# Shaping a minibinder against a streptococcal ketosteroid isomerase-related protein

The target was a ketosteroid isomerase-related protein from Streptococcus, possibly a single domain of it: MGMIEMTVDYKELVAQSYQAMAEGRIADFKAYFADQLVWKEAEGFPYGGVYHGIDAVVDHVHSRLGSEWMDYQATPKAYFVSENQVVVHGQYSGTYKKTNKFFRADFAHFYRFDEAGKVVNFIQVVDSALVQAAMTL

The starting design was a 73-residue minibinder: SEEEEEEDRKYYKEFMRILEKLEEAQENGGKNSKEAKELWEQLVELVEDNMDRFARFMKKPDFDDKFFYYKDH

Folding the sequences together gives this model.
Amino acid sequence: MGMIEMTVDYKELVAQSYQAMAEGRIADFKAYFADQLVWKEAEGFPYGGVYHGIDAVVDHVHSRLGSEWMDYQATPKAYFVSENQVVVHGQYSGTYKKTNKFFRADFAHFYRFDEAGKVVNFIQVVDSALVQAAMTL
Amino acid sequence: SEEEEEEDRKYYKEFMRILEKLEEAQENGGKNSKEAKELWEQLVELVEDNMDRFARFMKKPDFDDKFFYYKDH
């Protein structure tokens, strides 16, 4: 680098956020997100909608994934970085408790970071038909 | 098939074209510019409409080498 500055590794931040959630480190997970976060959960996904702030996301999405599903995981597979934006391809997996049916579905996650290095926008894209099938007897 | 591979190549080129334009829009108008938001939404829609192509594309070894943004350089 020609000048001394902090280099933000957006891929690493995103990867660490997946690990924090996978390990149940919720306070650590929340710290990756900006106060003014807008999080769009895919409409066909069971907890679909637009959430404001990471507390709402954890309360309405992650908490329900933990209580309604066994072994629910979001497993990142590949990362693309463009400036302050990260696109992730990965796979969800889990077993819905009420049906005991397993599913696996590809996802794409879209992250945009603010200048403080916090996620300010998140969008989930997923083939929701696969998860819906697991929820149906 | 050769036709499916050609369609996957067209998808890859369009994905990359949108990303390049998004980077240009952010440099020209700022990260919160209207043009950057519109390009971001176009990229999301492209993936949403083509999830199986996106998944196949991301599994190719050559693709991974061309896409990851390295820190510290």
């Amino acid at each position: 680098m020609g000048m001394i500055e902090m280099t933000v590794d957006y891929k690493e931040l995103v990867a660490q956020s997946y690990q924090a959630m996978a390990e149940g480190r919720i306070a650590d997970f929340k710290a990756y997100f900006a106060d003014q976060l807008v999080w769009k959960e895919a409409e066909g996904f069971p907890y679909g909608g637009v959430y404001h702030g990471i507390d709402a996301v954890v309360d309405h999405v992650h908490s329900r994934l933990g209580s309604e599903w066994m072994d629910y995981q979001a497993t990142p597979k590949a990362y693309f970085v463009s400036e302050n934006q990260v696109v992730v391809h990965g796979q969800y997996s889990g077993t819905y408790k009420k049906t005991n049916k397993f599913f696996r579905a590809d996802f794409a996650h879209f992250y945009r970071f603010d200048e403080a290095g916090k996620v300010v926008n998140f969008i989930q894209v997923v083939d929701s038909a696969l998860v819906q099938a697991a929820m149906t007897l | 098939s050769e036709e499916e591979e050609e369609e996957d190549r067209k998808y890859y080129k369009e994905f990359m074209r949108i990303l390049e334009k998004l980077e240009e829009a952010q440099e020209n108008g700022g990260k919160n510019s209207k043009e950057a938001k519109e390009l971001w939404e176009q990229l999301v829609e492209l993936v949403e409409d083509n999830m199986d192509r996106f998944a196949r594309f991301m599994k190719k070894p050559d693709f991974d080498d061309k896409f990851f943004y390295y820190k510290d350089h």

## The site

The binder lay across a largely nonpolar face of the target's β-sheet. Its helix 1 met an edge formed by target E83, N84 and Q85. Helix 2 covered target F110, I123 and V125, and helix 3 reached target F80, V87, H89 and D106 through A108. Beyond the helices, binder F67 touched target F80, and binder F68, in a short strand, touched target K11.

Every structure and outcome here was computed, with designs judged at their modelled interfaces, and nothing was measured. Each candidate was built from the best design so far, called the parent, and compared with it.

## Helix 2 and the strand

The first candidate changed E to D at position 48 and K to Y at position 71, which our calculations indicated strongly disfavored complex formation. Binder E48 had rested against target V125, while K71 had no stable partner. Aspartate is shorter and less suited to helices, a possible cost, but the candidate could not be placed reliably and the two effects could not be separated.

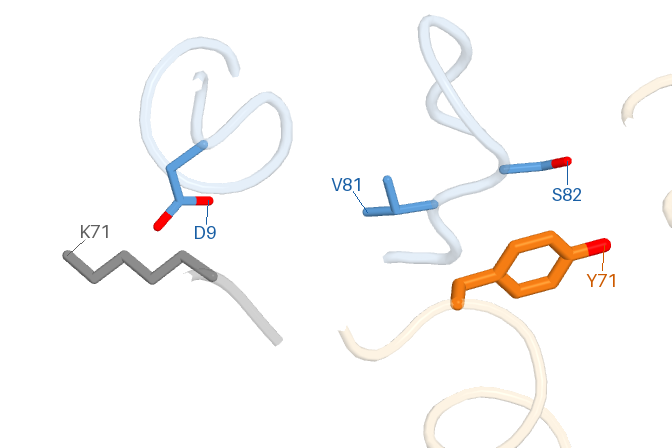
K to Y at position 71, overlaid on the parent's pose near target D9, V81 and S82, with old side chains gray, new ones orange and target residues blue. Here and below, any dashes link polar atoms that lie close in one sampled model; the description keeps to bonds found in a majority of the models.

Next came K to A at position 31, L to W at position 43 and V to I at position 44, with weaker predicted binding. Binder K31 had no regular contact, but L43 and V44 both lay on target F110, and V44 also met I123. The new pose was uncertain. Enlarging two neighbors together may have crowded this patch.

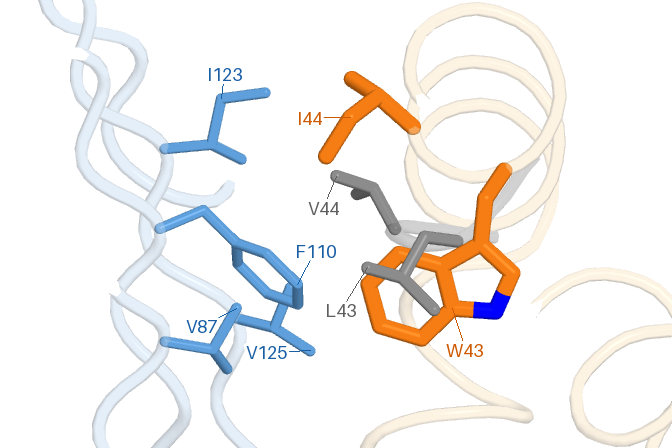
V to I at position 44 and L to W at position 43, beside target V87, F110, I123 and V125.

When D to Q at position 49 was introduced, the modelled complex was about as tight as before. Neither side chain kept contact with the target, which probably explained why removing the charge mattered so little.

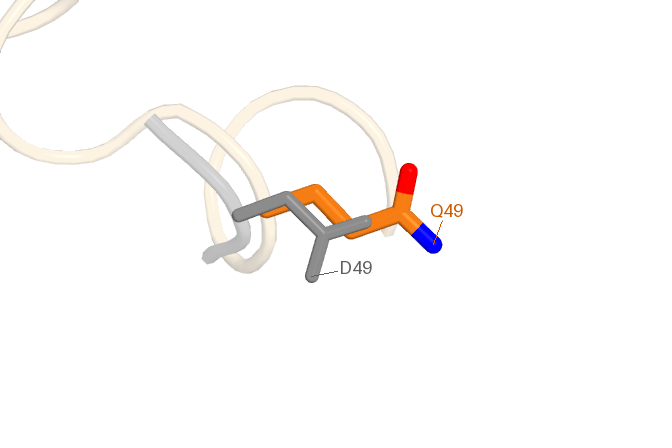
D to Q at position 49, with no target residue close enough to draw.

The binder with F to Y at position 68 was a comparable predicted hit to the parent. Y68 kept target K11, reached Y79 and V81, and formed a backbone hydrogen bond with Y79. Binder Y70 also found target K77, and Q26 bonded to Q85, but binder L22 and E23 lost their contacts. Gains and losses may have cancelled, and the parent stayed.

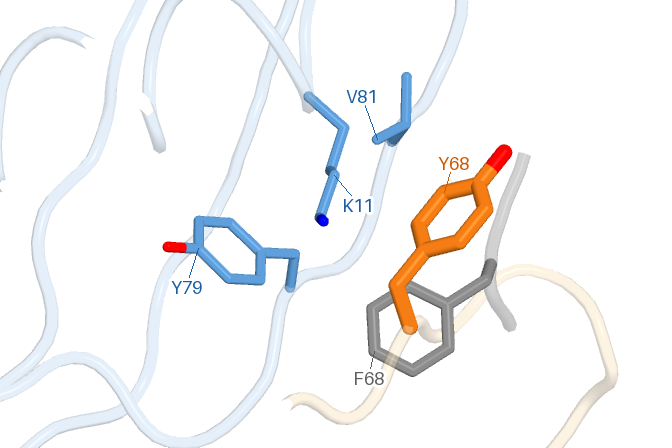
F to Y at position 68 near target K11, Y79 and V81, with the old binder overlaid on the new pose.

## The helices against the sheet

Our calculations indicated that F to W at position 15, L to F at position 19 and A to N at position 55 together disfavored the complex. Binder F15 and L19 had only grazed target F80 and S82, respectively, while A55 sat against H89 and D106. No dependable pose emerged, so there was no sign that larger rings could turn those light touches into better packing.

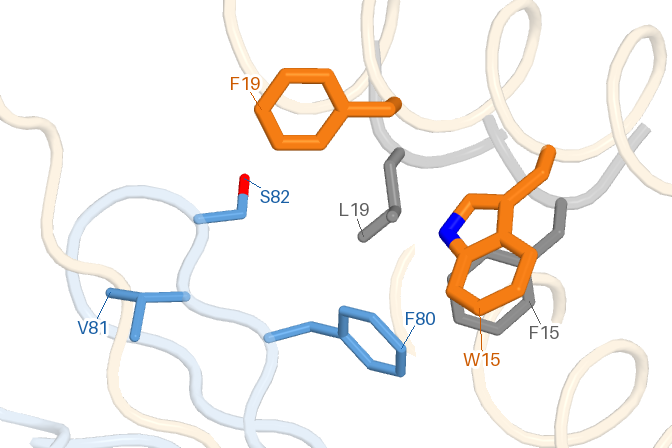
F to W at position 15 and L to F at position 19, overlaid on the parent's pose near target F80, V81 and S82.

With E to D at position 23, V to R at position 47 and Y to K at position 69, the candidate was predicted to bind far more weakly, and its placement was unresolved. Aspartate preserved the negative charge that binder E23 had held near target E83, and Y69 had lacked a consistent partner. V47 had lain on target F110, making a long, charged replacement there a plausible culprit.

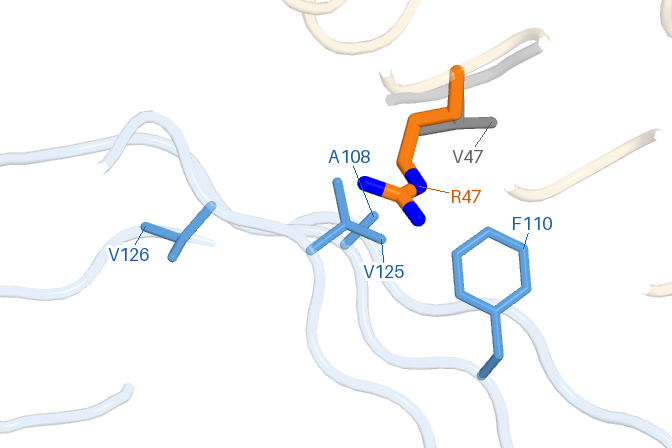
V to R at position 47, overlaid on the parent's pose near target A108, F110, V125 and V126.

When V to R at position 47 was paired with A to V at position 55, the modelled complex was much weaker. Again there was no trustworthy pose. Valine added bulk beside target H89 and D106, but the feature shared with the previous candidate was arginine over F110. Burying a charge without a partner is costly, which strengthened that suspicion.

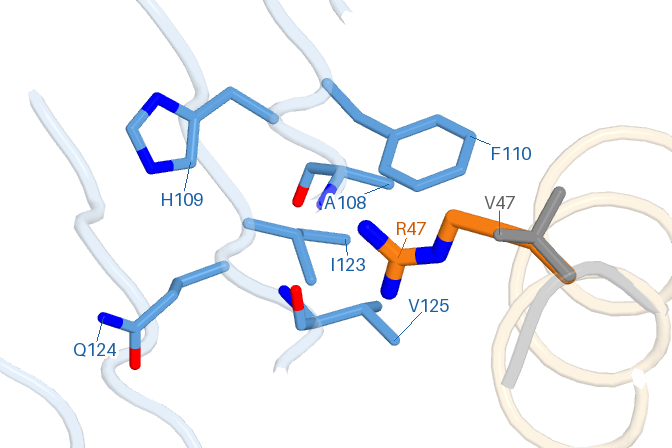
V to R at position 47, overlaid on the parent's pose near target A108, F110, I123 and V125.

The binder with K to L at position 31 and M to R at position 51 was a far weaker predicted hit, with no settled placement. Binder K31 had been free of the target, whereas M51 fitted against target D106, F107 and V125. Arginine might seem a partner for D106, but the otherwise nonpolar surroundings probably suited flexible, uncharged methionine better.

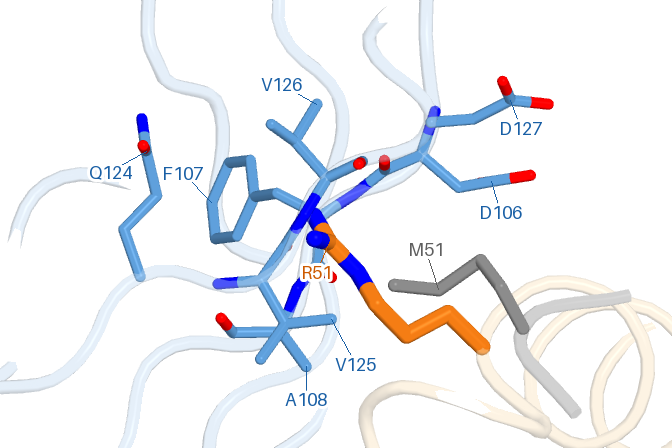
M to R at position 51, overlaid on the parent's pose near target D106, F107, A108 and V125.

Changing E to L at position 23, E to A at position 48 and F to Y at position 54 strongly disfavored the complex in our calculations. Leucine removed a like charge near target E83, and alanine shortened the side chain touching V125. Tyrosine added a hydroxyl where binder F54 met target V87, H89 and A108, perhaps without room or a bonding partner. The pose was too uncertain to distinguish these effects.

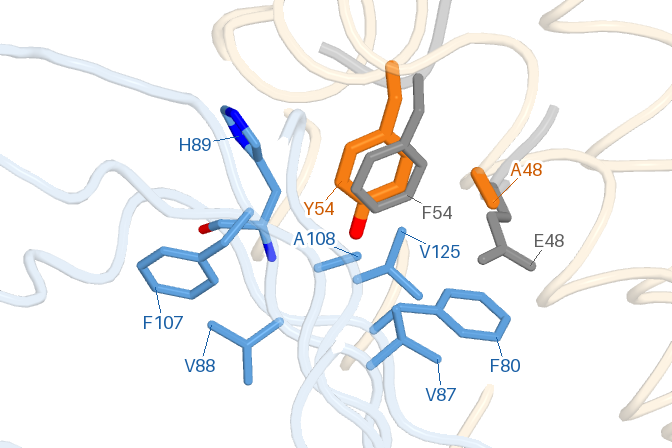
F to Y at position 54 and E to A at position 48, near target V87, H89, A108 and V125.

The candidate carrying W to T at position 40, F to Y at position 67 and F to M at position 68 was expected to bind more weakly than the parent. Binder W40 had spanned target Q85, F110, Y111 and I123, a surface threonine could hardly cover. That seemed the likeliest cost, although the residues touching target F80 and K11 also changed and no reliable pose was found.

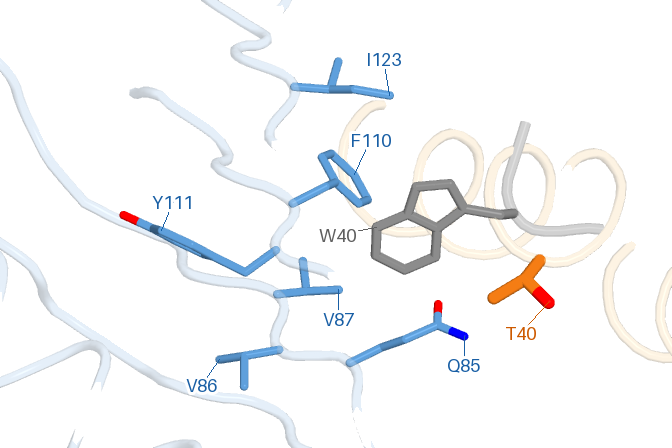
W to T at position 40, overlaid on the parent's pose near target Q85, F110, Y111 and I123.

## Helix 3 and the rim of the site

When A to V at position 55 and H to Q at position 73 were introduced, the predicted complex was tighter, and this candidate became the parent. Binder V55 retained target H89 and D106, perhaps filling the space more fully, while Q73 brushed target K77, where histidine had made no lasting contact. Neither substitution was isolated, but the tolerance of V55 here further implicated arginine in the earlier pairing.

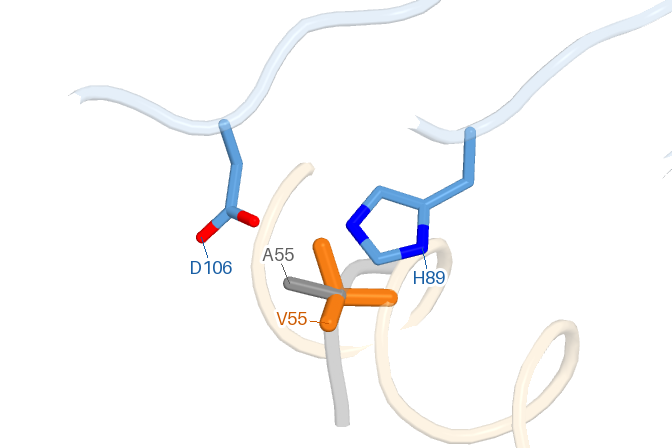
A to V at position 55, beside target H89 and D106.

The binder with E to K at position 23 and W to F at position 40 was a weaker predicted hit. It adopted a different pose. Binder E23 had hydrogen-bonded to target S82, but K23 lay on F80 instead of pairing with E83. F40 left target F110, Y111, R112 and I123 for F80, S82 and V87, keeping Q85. Losing the original arrangement probably outweighed any relief of charge repulsion.

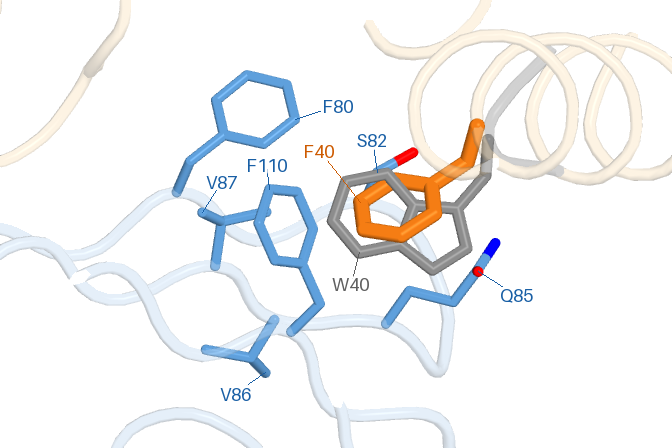
W to F at position 40 near target F80, S82, Q85 and V87, with the old binder overlaid on the new pose.

Our calculations indicated that F to E at position 67 favored complex formation, and it was carried forward. Binder residue 67 gave up its contact with target F80 and formed a backbone hydrogen bond with V81. Binder F68 took over F80, while Y69 reached target K11 and bonded to Y79 through the backbone. Since these bonds did not involve glutamate's side chain, the benefit probably came from letting the strand settle along the target's sheet.

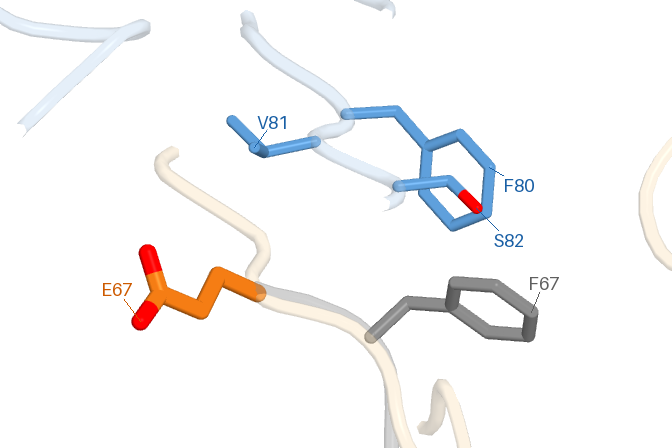
F to E at position 67, near target F80, V81 and S82.

## The surface around F110 and its borders

Combining F to V at position 15, V to I at position 47 and M to R at position 51 gave far weaker predicted binding and no clear pose. Valine removed a ring that now lay on target F80, and isoleucine added bulk over F110. Binder M51 had been touching target D106, F107 and A108. Arginine there was again a suspect, though it was never tested alone.

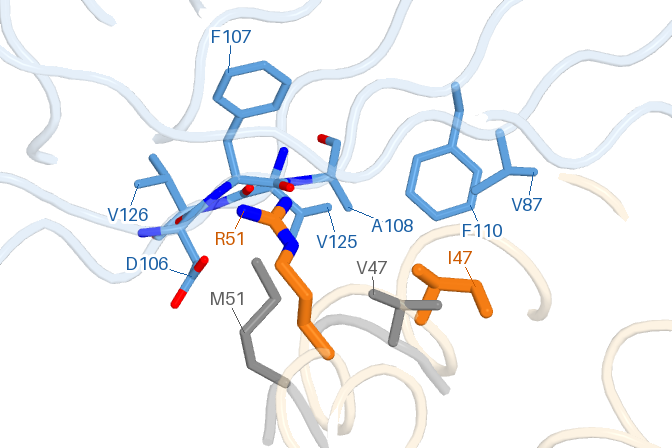
M to R at position 51 and V to I at position 47, overlaid on the parent's pose near target D106, F107, A108 and F110.

When W to K at position 40, F to Y at position 54 and Y to V at position 69 were introduced, the computed complex was much weaker and its geometry doubtful. Lysine replaced a ring that lay against target F110 and R112 and hydrogen-bonded to N121, possibly bringing like charges together. The hydroxyl returned beside target V87 and A108, and valine shortened the side chain touching K11 and Y79. Any of these could have contributed.

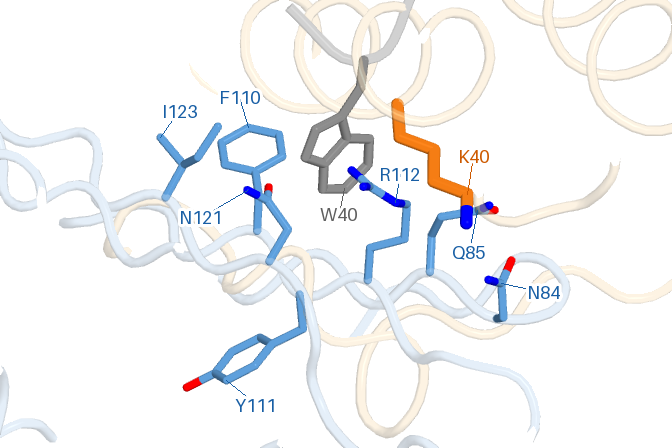
W to K at position 40, overlaid on the parent's pose near target F110, Y111, R112 and N121.

The binder with E to N at position 23, W to F at position 40 and V to A at position 44 was a stronger predicted hit and became the parent. Binder N23 kept the hydrogen bond to target S82 without repelling E83. F40 lost tryptophan's bond to target N121 but stayed on F110 and reached I123, and A44 retained both of those partners.

Elsewhere, binder Q26 replaced N32 in bonding to target R112, and binder E41 reached I123, while the E67 backbone bond and Y69's contact with target K11 lapsed. Phenylalanine at position 40 had now appeared in opposite outcomes, so its value apparently depended on the accompanying substitutions.

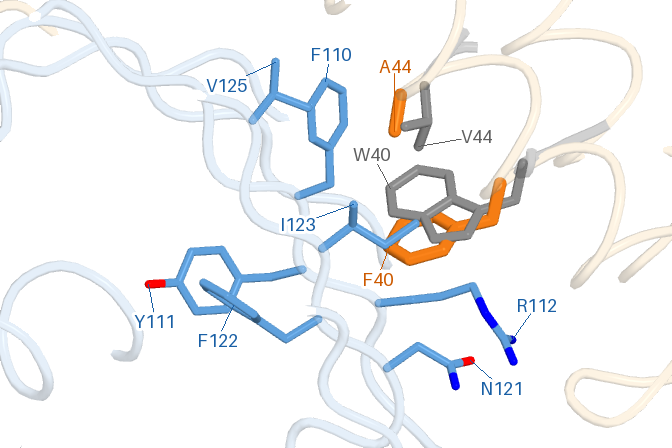
W to F at position 40 and V to A at position 44, near target F110, R112, N121 and I123.

Together, E to K at position 27, K to V at position 31 and K to V at position 71 favored the complex in our calculations, and all were kept. Binder K27 only skimmed target E83, suggesting relief of repulsion more than a salt bridge. V31 preserved a backbone bond to target R112 and contact with D114, though not E115.

Binder V71, a residue well suited to strands, lay against target K77 and Y79 and formed a backbone bond with K77, which lysine had only grazed. The lapsed E67 and Y69 contacts returned. Better strand pairing plausibly helped, but the credit could not be divided.

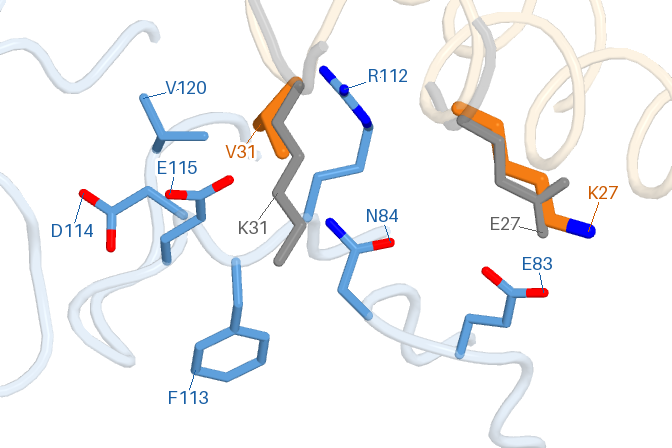
K to V at position 31 and E to K at position 27, near target E83, R112, D114 and E115.

The candidate with V to Y at position 47 and D to Y at position 65 was predicted to bind far more weakly. Binder Y47 still touched target F110, and Y65 made new contacts with D106 and D127, including a hydrogen bond to the latter's backbone. However, the pose shifted, and binder F40, F54 and M58 lost target F122, A108 and A78, respectively. A bulky ring at position 47 may have wedged the surfaces apart.

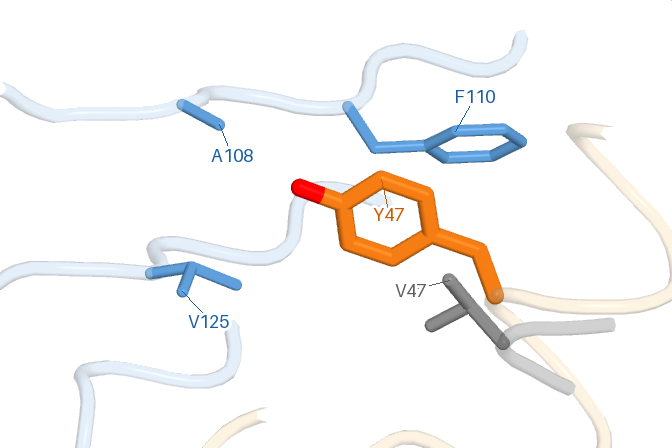
V to Y at position 47 near target A108, F110 and V125, with the old binder overlaid on the new pose.

When Y to K at position 70 was introduced, the predicted complex was essentially no different, and the parent stayed. Binder Y70 had touched target A78, while lysine found no lasting partner, suggesting that this contact contributed little.

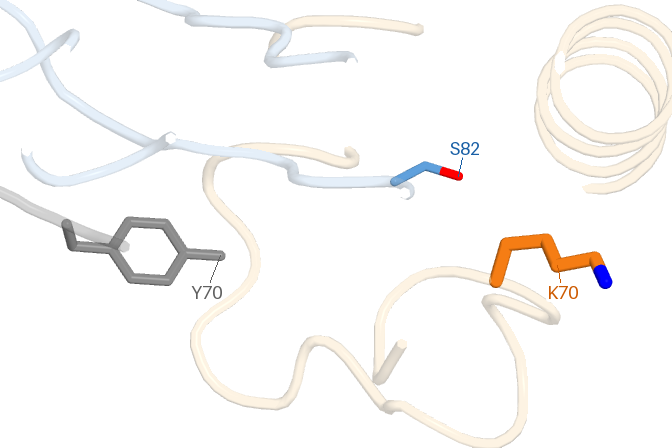
Y to K at position 70 near target S82, with the old binder overlaid on the new pose.

## What this target wants from a binder

The best design overall was the candidate that introduced K27, V31 and V71, inheriting N23, F40, A44, V55, E67 and Q73. Its interface was confidently modelled, and its predicted binding far exceeded that of the starting design.

Its sequence was: SEEEEEEDRKYYKEFMRILEKLNEAQKNGGVNSKEAKELFEQLAELVEDNMDRFVRFMKKPDFDDKEFYYVDQ

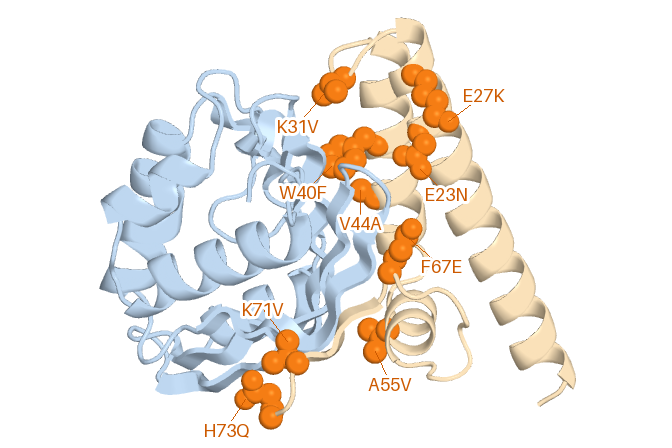
The whole final complex, with the target pale blue, the binder pale orange and side chains that differ from the start as orange spheres.

The predictions favored a close-fitting nonpolar center. Around target F110 and I123, that meant an aromatic ring at binder position 40, leucine at 43 and compact residues at 44 and 47. Across target V87, H89 and D106 through A108, it meant methionine at 51, phenylalanine at 54 and valine at 55. Binder F15, L19, M58 and F68 covered target F80.

At the rim, the predictions favored neutral hydrogen-bonding side chains at binder positions 23 and 26, and no acidic residue facing target E83. They also favored backbone pairing of binder positions 67, 69 and 71 with target V81, Y79 and K77, with glutamate at 67 and valine at 71. Binder positions 49 and 70 tolerated the substitutions tried.

The changes to avoid, as far as the predictions showed, were arginine at 47 or 51, extra bulk at 43, 44 or 47, a hydroxyl at 54, loss of the ring at 40, and shortening of E48 beside target V125. All were tried alongside other substitutions, so each remained an inference. New contacts at the rim did not appear to compensate for disturbing the center.